An arginine in a loop, closely followed by two prolines, was the most distinctive residue of the site on the target, a helix-turn-helix transcriptional regulator from Micrococcaceae. The binder was a 63-residue minibinder with two helices. All structures and binding effects were computed with a model, and none was measured.

Target sequence: MRLKNRDLLRAMVIVQEDVDTARKTGRPIPASKTPQRALADRAGVTGGFINHLTSGRRKSCEPRTAERISEALQIPLDVLFDSDETHGRSKKVSPKK

Starting binder: SRIEAIRRELRELRREYYALYRLLNAGGGSMQTRISAILRHYRVGQRMNELFEALAEEEAAAQ

The predicted pose of the binder on its target:
């Protein structure tokens, strides 16, 4: 699964820029944002993995991880990720006969 | 002046930022409406950050 809306992901997850901005300007971090560690725990990945997605260093993840991220953020999977972009990946398409 | 123009835009963006902040904290609305508000709030914050940097550069140049 490829991440297709990094800005939306960054808007829903606390990133270092939010912490720095809050410190510099006094602007509160929106309550709707999820801590990276909480999202990582729900998705079964490390906090560093989430940071790589939000920074653009990582552009894809396992389908199950994408599903868990989308569910944790309550965002449709196809809004954040390209769900079935290639059919070249082998799948069980064996006729019964 | 350029400094005053930047400060004026920041005041307007700050109003929009906190209006969206309150809207998002209150909850409600359709999923599509919430996603749009989340993205707009994020982009307003980014623009404010860019203008803070621009303001610092202008103030340094003016001494």
């Amino acid at each position: 699964m490829r991440l297709k809306n990094r800005d939306l992901l960054r808007a829903m997850v606390i990133v270092q820029e939010d912490v720095d901005t809050a410190r510099k300007t006094g602007r509160p971090i929106p309550a709707s944002k999820t801590p990276q560690r909480a999202l990582a725990d729900r998705a079964g990945v490390t906090g560093g993995f989430i940071n790589h997605l939000t920074s653009g260093r990582r552009k894809s993840c396992e389908p199950r991880t994408a599903e868990r991220i989308s569910e944790a953020l309550q965002i449709p999977l196809d809004v954040l990720f390209d769900s079935d972009e290639t059919h070249g990946r082998s799948k069980k398409v064996s006729p019964k006969k | 002046s350029r400094i005053e123009a930047i400060r004026r835009e920041l005041r307007e963006l700050r109003r929009e930022y906190y209006a969206l902040y309150r809207l998002l904290n209150a909850g409600g609305g359709s999923m599509q409406t919430r996603i749009s508000a989340i993205l707009r709030h994020y982009r307003v914050g980014q623009r404010m950050n860019e203008l803070f940097e621009a303001l610092a550069e202008e103030e340094a140049a003016a001494q």

Initially, binder helix 1 lay against the target loop carrying Arg27, Pro28 and Pro30. Helix 2 also reached this loop and covered target Asp7, Leu8, Arg10, Ala11, Met12 and Ile75. Every swap below was made in the binder, and each variant was compared with the parent sequence, the best design up to that point.

## Variant 1

His41Ala/Asn49Asp replaced a histidine resting on target Pro30 and an asparagine hydrogen-bonded to target Arg27. Predicted affinity decreased sharply, and the swaps were dropped. The binder could not be placed reliably on the target, so neither swap could be singled out, although aspartate might have seemed a natural partner for arginine.

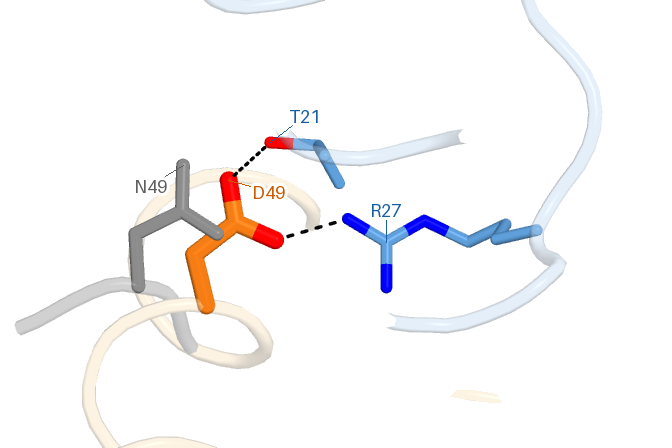
Asn49Asp with target Thr21 and Arg27, showing the old side chain in gray, the new one in orange and target residues in blue. Each close-up shows one of several predicted models, with close polar atoms joined by dashes; a bond that most other predictions lack is treated as absent in the text.

## Variant 2

Tyr18Arg/Tyr21Leu/Leu39Ile altered two tyrosines on target Pro28, the second also touching Pro30, and a leucine against target Asp7 and Leu8. The variant was predicted to bind far more weakly and was discarded. No dependable complex emerged. Aromatic rings stack well on proline, so removing two at once may have contributed.

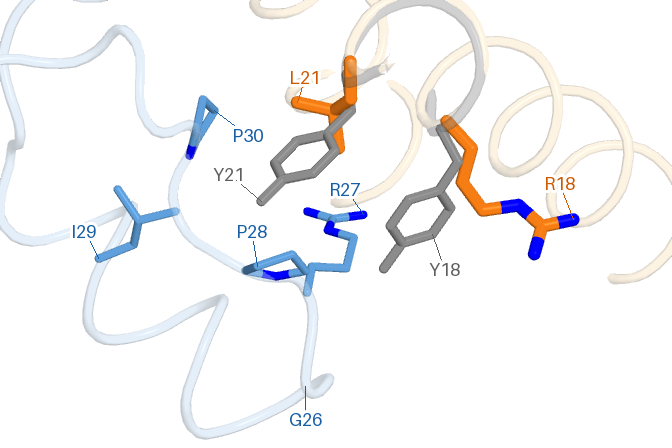
Tyr21Leu and Tyr18Arg, overlaid on the parent's pose, beside target Arg27, Pro28 and Pro30.

## Variant 3

In Asn25Val/His41Ile, the original asparagine had grazed target Ala31 and Ser32, while the histidine had contacted target Pro30. The predicted effect was strongly negative, leaving the parent sequence in place. The binder's position was uncertain, so no contacts were available to explain the loss.

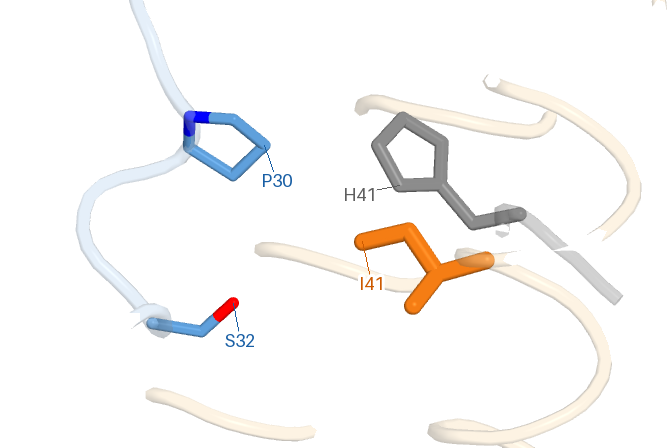
His41Ile with target Pro30 and Ser32.

## Variant 4

Tyr17Trp enlarged a helix 1 ring that lay against target Arg27. Predicted affinity increased, and this became the parent sequence. The tryptophan kept that contact and also reached target Pro28 and Pro30. Its broader ring system probably covered more of the surface formed by the arginine and the prolines.

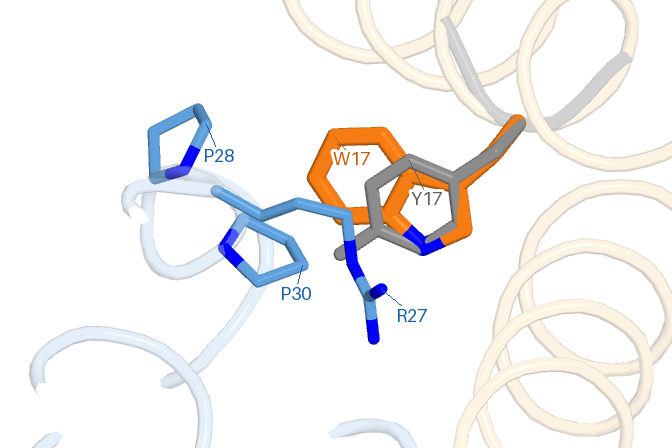
Tyr17Trp with target Arg27, Pro28 and Pro30.

## Variant 5

Gly29Val/His41Asn changed a loop glycine with no lasting target contact and the histidine on target Pro30. This variant was predicted to bind more tightly, and both swaps were carried forward. Binder Val29 still had no regular partner, and Asn41 only brushed the proline. Elsewhere, binder Arg34 gained hydrogen bonds to the backbone of target Leu73 and Gln74, and binder Ile35 reached target Val79. Helix 2 may have settled more favorably, through either swap or both.

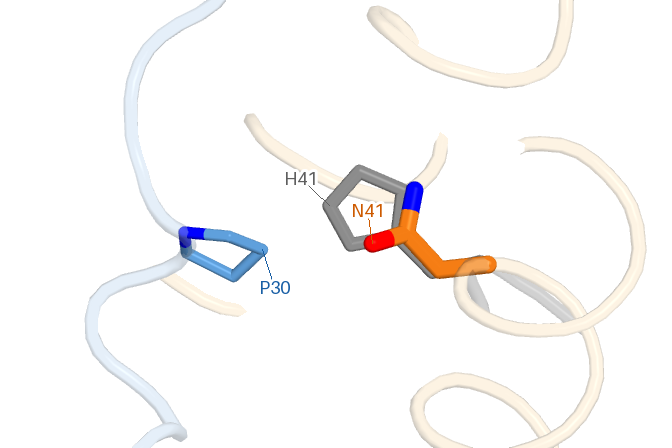
His41Asn with target Pro30.

## Variant 6

Leu39Gln/Phe52Val replaced the leucine on target Asp7 and Leu8 and a phenylalanine that skimmed target Thr25 and Arg27. The predicted effect was negative, and neither swap was kept. The glutamine retained only Leu8, the valine made no consistent contact, and binder Met31 moved from target Pro76 to Gln74. Reduced nonpolar coverage at either swapped position could have been responsible.

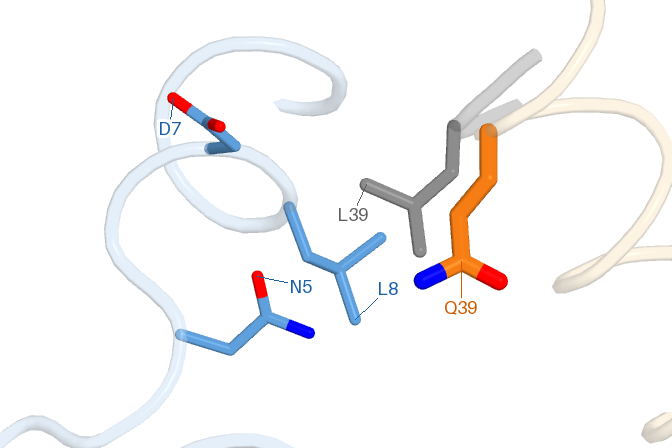
Leu39Gln with target Asn5, Asp7 and Leu8.

## Variant 7

Arg34Tyr/Asn49Ser/Phe52Trp changed the arginine bonded to the backbone of target Leu73 and Gln74, the asparagine now bonded to target Glu17 and Arg27, and the phenylalanine near target Thr25 and Arg27. Predicted affinity decreased greatly, so the parent sequence stood. The model found no reliable arrangement. Disrupting hydrogen bonds at two separate points on helix 2 was a plausible cause.

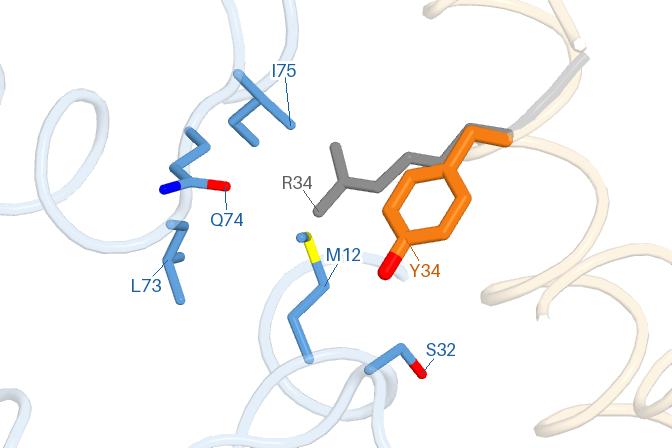
Arg34Tyr, overlaid on the parent's pose, with target Met12, Ser32, Leu73 and Gln74.

## Variant 8

Tyr21Val/Gln32Thr/Ala56Glu shortened the residue on target Pro28 and Pro30 and changed two helix 2 residues without regular target partners. Predicted affinity was essentially unchanged, and the variant was not adopted. The valine only grazed Pro30, the other two still lacked partners, and binder Ile38 gained contact with target Leu8. The ring at binder position 21 appeared dispensable, perhaps because Trp17 also covered both prolines.

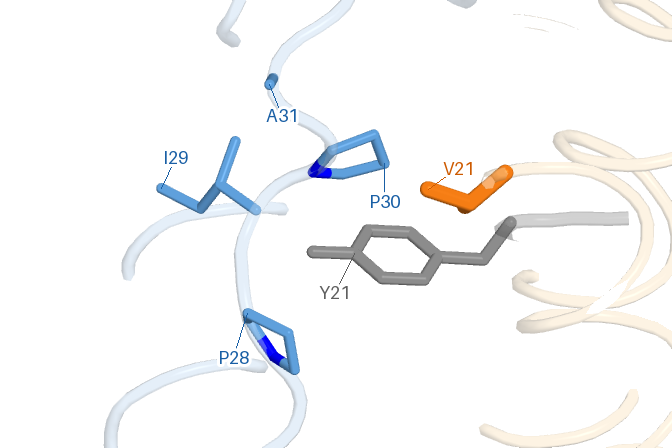
Tyr21Val with target Pro28, Ile29, Pro30 and Ala31.

## Variant 9

Tyr18His/Arg34Phe exchanged a tyrosine on target Pro28 and the arginine bonded to target Leu73 and Gln74. The pair had a large negative predicted effect and was rejected. The histidine held no stable contact, the phenylalanine lay against target Met12 and Ser32, and binder Asn49 lost its bond to target Arg27. A phenyl ring cannot donate the hydrogen bonds that arginine can, and its new packing apparently did not offset the combined losses.

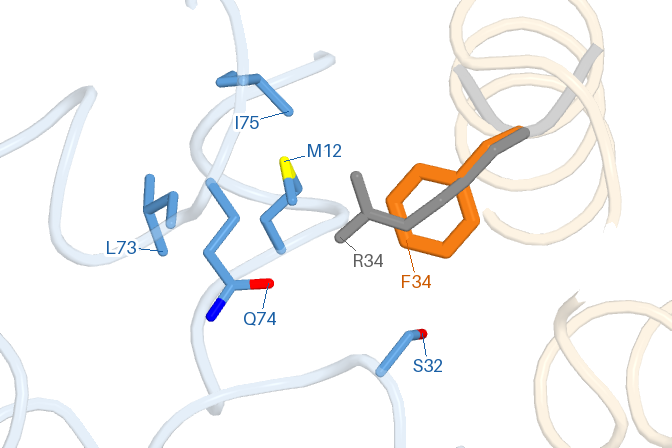
Arg34Phe with target Met12, Ser32, Leu73 and Gln74.

## Variant 10

Ile38Leu moved the branch point of a helix 2 side chain touching target Ala11, Met12 and Ser32. The predicted effect was about neutral, and the parent sequence was retained. Leucine contacted target Leu8 and Met12, suggesting an even trade of one set of contacts for another.

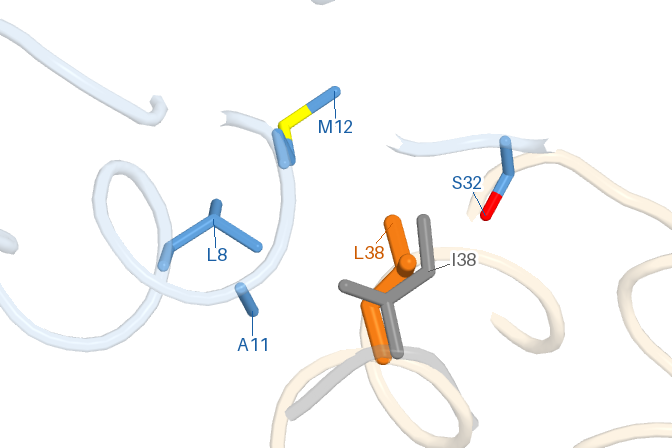
Ile38Leu with target Leu8, Ala11, Met12 and Ser32.

## Variant 11

Met31Val/Arg34Leu/Ile35Trp altered the start of helix 2, where methionine met target Pro76, arginine bonded to target Leu73 and Gln74, and isoleucine sat among target Leu8, Ile75 and Val79. The result was predicted to bind much more weakly and was set aside. No trustworthy placement was obtained. Lost hydrogen bonds and crowding by tryptophan were both possible causes.

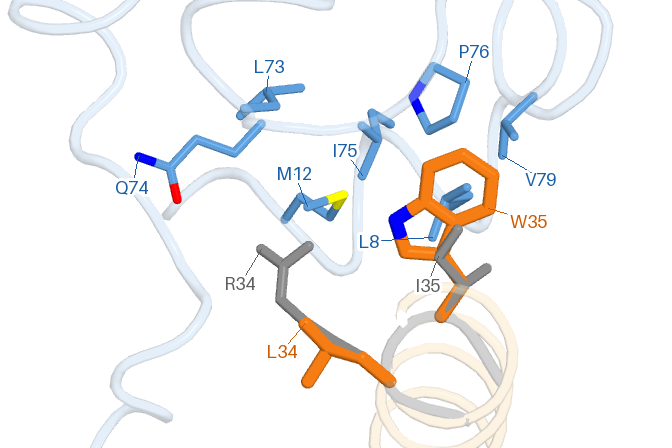
Ile35Trp and Arg34Leu, overlaid on the parent's pose, with target Leu8, Leu73, Gln74, Ile75 and Val79.

## Variant 12

Ile38Trp put a large aromatic group where isoleucine had touched target Ala11, Met12 and Ser32. This single swap decreased predicted affinity steeply and was not retained. The complex could not be modelled with confidence. Since leucine had been tolerated here, tryptophan was probably too bulky for the space against the target helix.

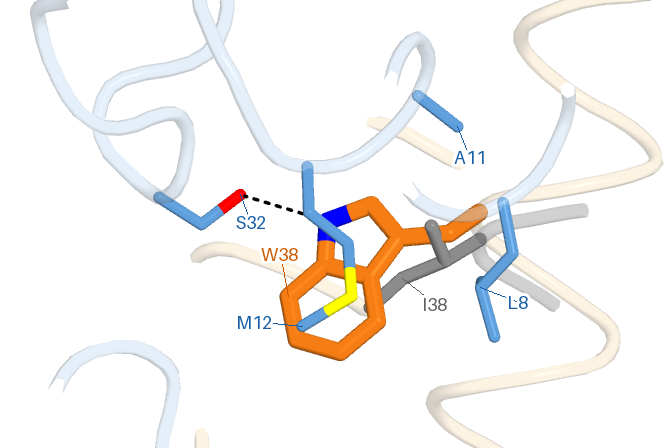
Ile38Trp with target Leu8, Ala11, Met12 and Ser32.

## Variant 13

Ala60Glu added a charge near the end of helix 2, at a position with no persistent target contact. Predicted binding stayed about level, and the parent sequence was kept. The glutamate also found no partner, presumably because it lay too far from the interface.

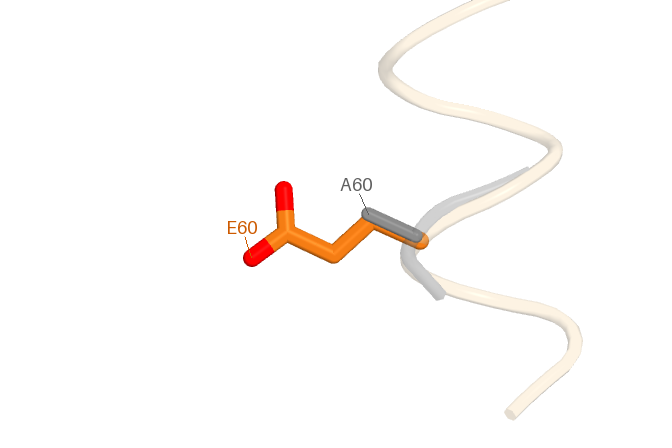
Ala60Glu, with no target residue near enough to be drawn.

## Variant 14

Arg14Tyr/Arg43His/Met48Leu replaced, respectively, a marginal contact with target Arg27, a salt bridge to target Asp7, and a methionine lying against Arg27. A large decrease in predicted affinity followed, and the swaps were discarded. The tyrosine rested on Arg27, the histidine touched Asp7 without a salt bridge, and the leucine lost contact. Binder Glu53 gained a salt bridge to target Lys24, but binder Trp17, Tyr18 and Tyr21 all came off target Pro28. These losses likely outweighed the gains.

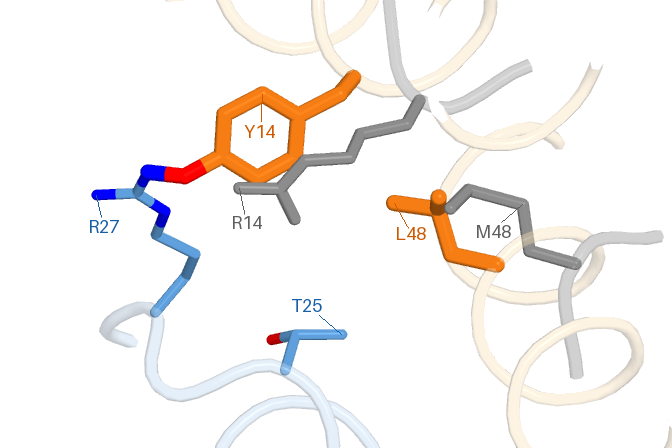
Arg14Tyr and Met48Leu with target Thr25 and Arg27.

## Variant 15

Tyr21Val/Ile38Leu/Ala56Glu changed the tyrosine on target Pro28 and Pro30, the isoleucine on target Ala11, Met12 and Ser32, and an alanine without a regular partner. The combination was predicted to bind more tightly and became the parent sequence. The valine lay against target Pro30, the leucine against Leu8 and Met12, and the glutamate lightly touched Lys24. Each swap had appeared in a neutral variant, so small adjustments in fit may have reinforced one another, though the contacts did not show how.

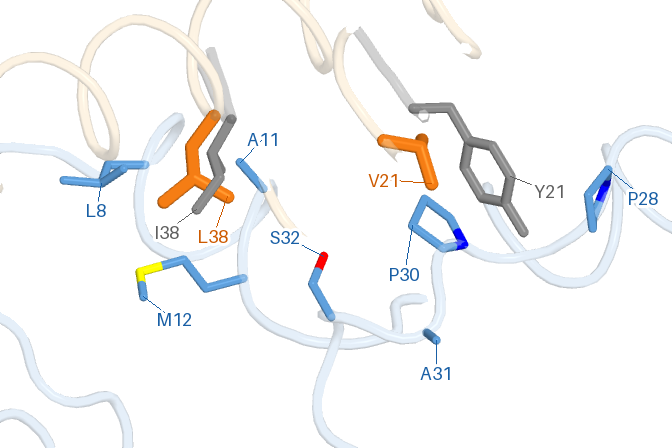
Ile38Leu and Tyr21Val with target Leu8, Ala11, Met12, Pro28 and Pro30.

## Variant 16

Tyr18Asn/Ile35Met replaced the tyrosine on target Pro28 and the isoleucine among target Leu8, Ile75 and Val79. The predicted effect was strongly negative, and the parent sequence remained. The binder had no well-defined position. Losing the ring on the proline, or exchanging a compact side chain for a flexible one, may have loosened the fit.

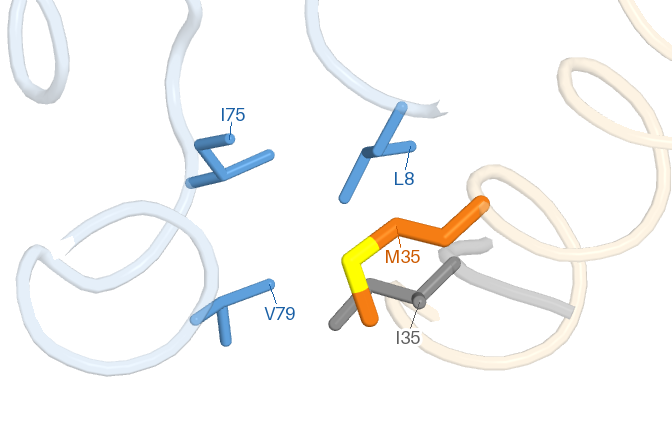
Ile35Met with target Leu8, Ile75 and Val79.

## Final design

Variant 15 was the best overall, carrying Tyr17Trp/Tyr21Val/Gly29Val/Ile38Leu/His41Asn/Ala56Glu. It was predicted to bind far more tightly than the starting binder, and its interface was modelled with confidence.

Final sequence: SRIEAIRRELRELRREWYALVRLLNAGGVSMQTRISALLRNYRVGQRMNELFEALEEEEAAAQ

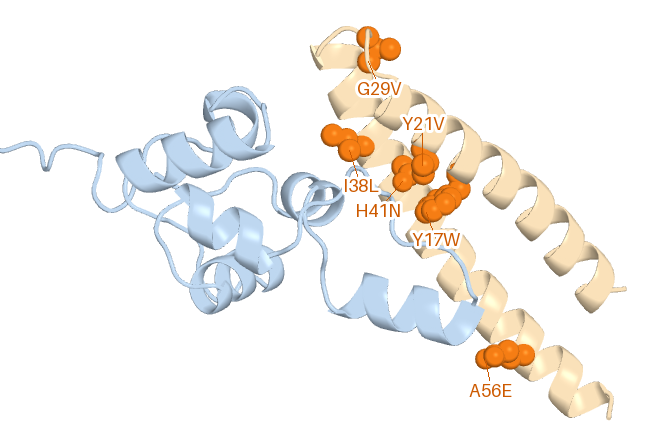
The whole final complex, with the target in pale blue, the binder in pale orange and side chains that differ from the start as orange spheres.

## What the predictions favored

Over the target loop of Arg27, Pro28 and Pro30, the predictions favored aromatic rings at binder positions 17 and 18, while valine sufficed at 21. Tyr17Trp was the only gain traced to a single swap. The target's nonpolar patch of Leu8, Met12, Ile75, Pro76 and Val79 suited medium-sized hydrophobic side chains, supplied by binder Met31, Ile35, Leu38 and Leu39.

The favored design also had hydrogen bonds spaced along helix 2, from binder Arg34 to the backbone of target Leu73 and Gln74, from binder Tyr42 to target Arg10, and from binder Asn49 to target Glu17, Thr21 and Arg27. Binder Met48 and the Gly45 backbone further engaged that Arg27, and binder Phe52 covered target Lys24 and Thr25.

The clearest change to avoid was tryptophan at binder position 38. Variants replacing binder Tyr18, Arg34, Ile35, Leu39, Arg43, Met48, Asn49 or Phe52 also lost predicted affinity, but each carried several swaps, so the evidence for any one of these positions was less direct.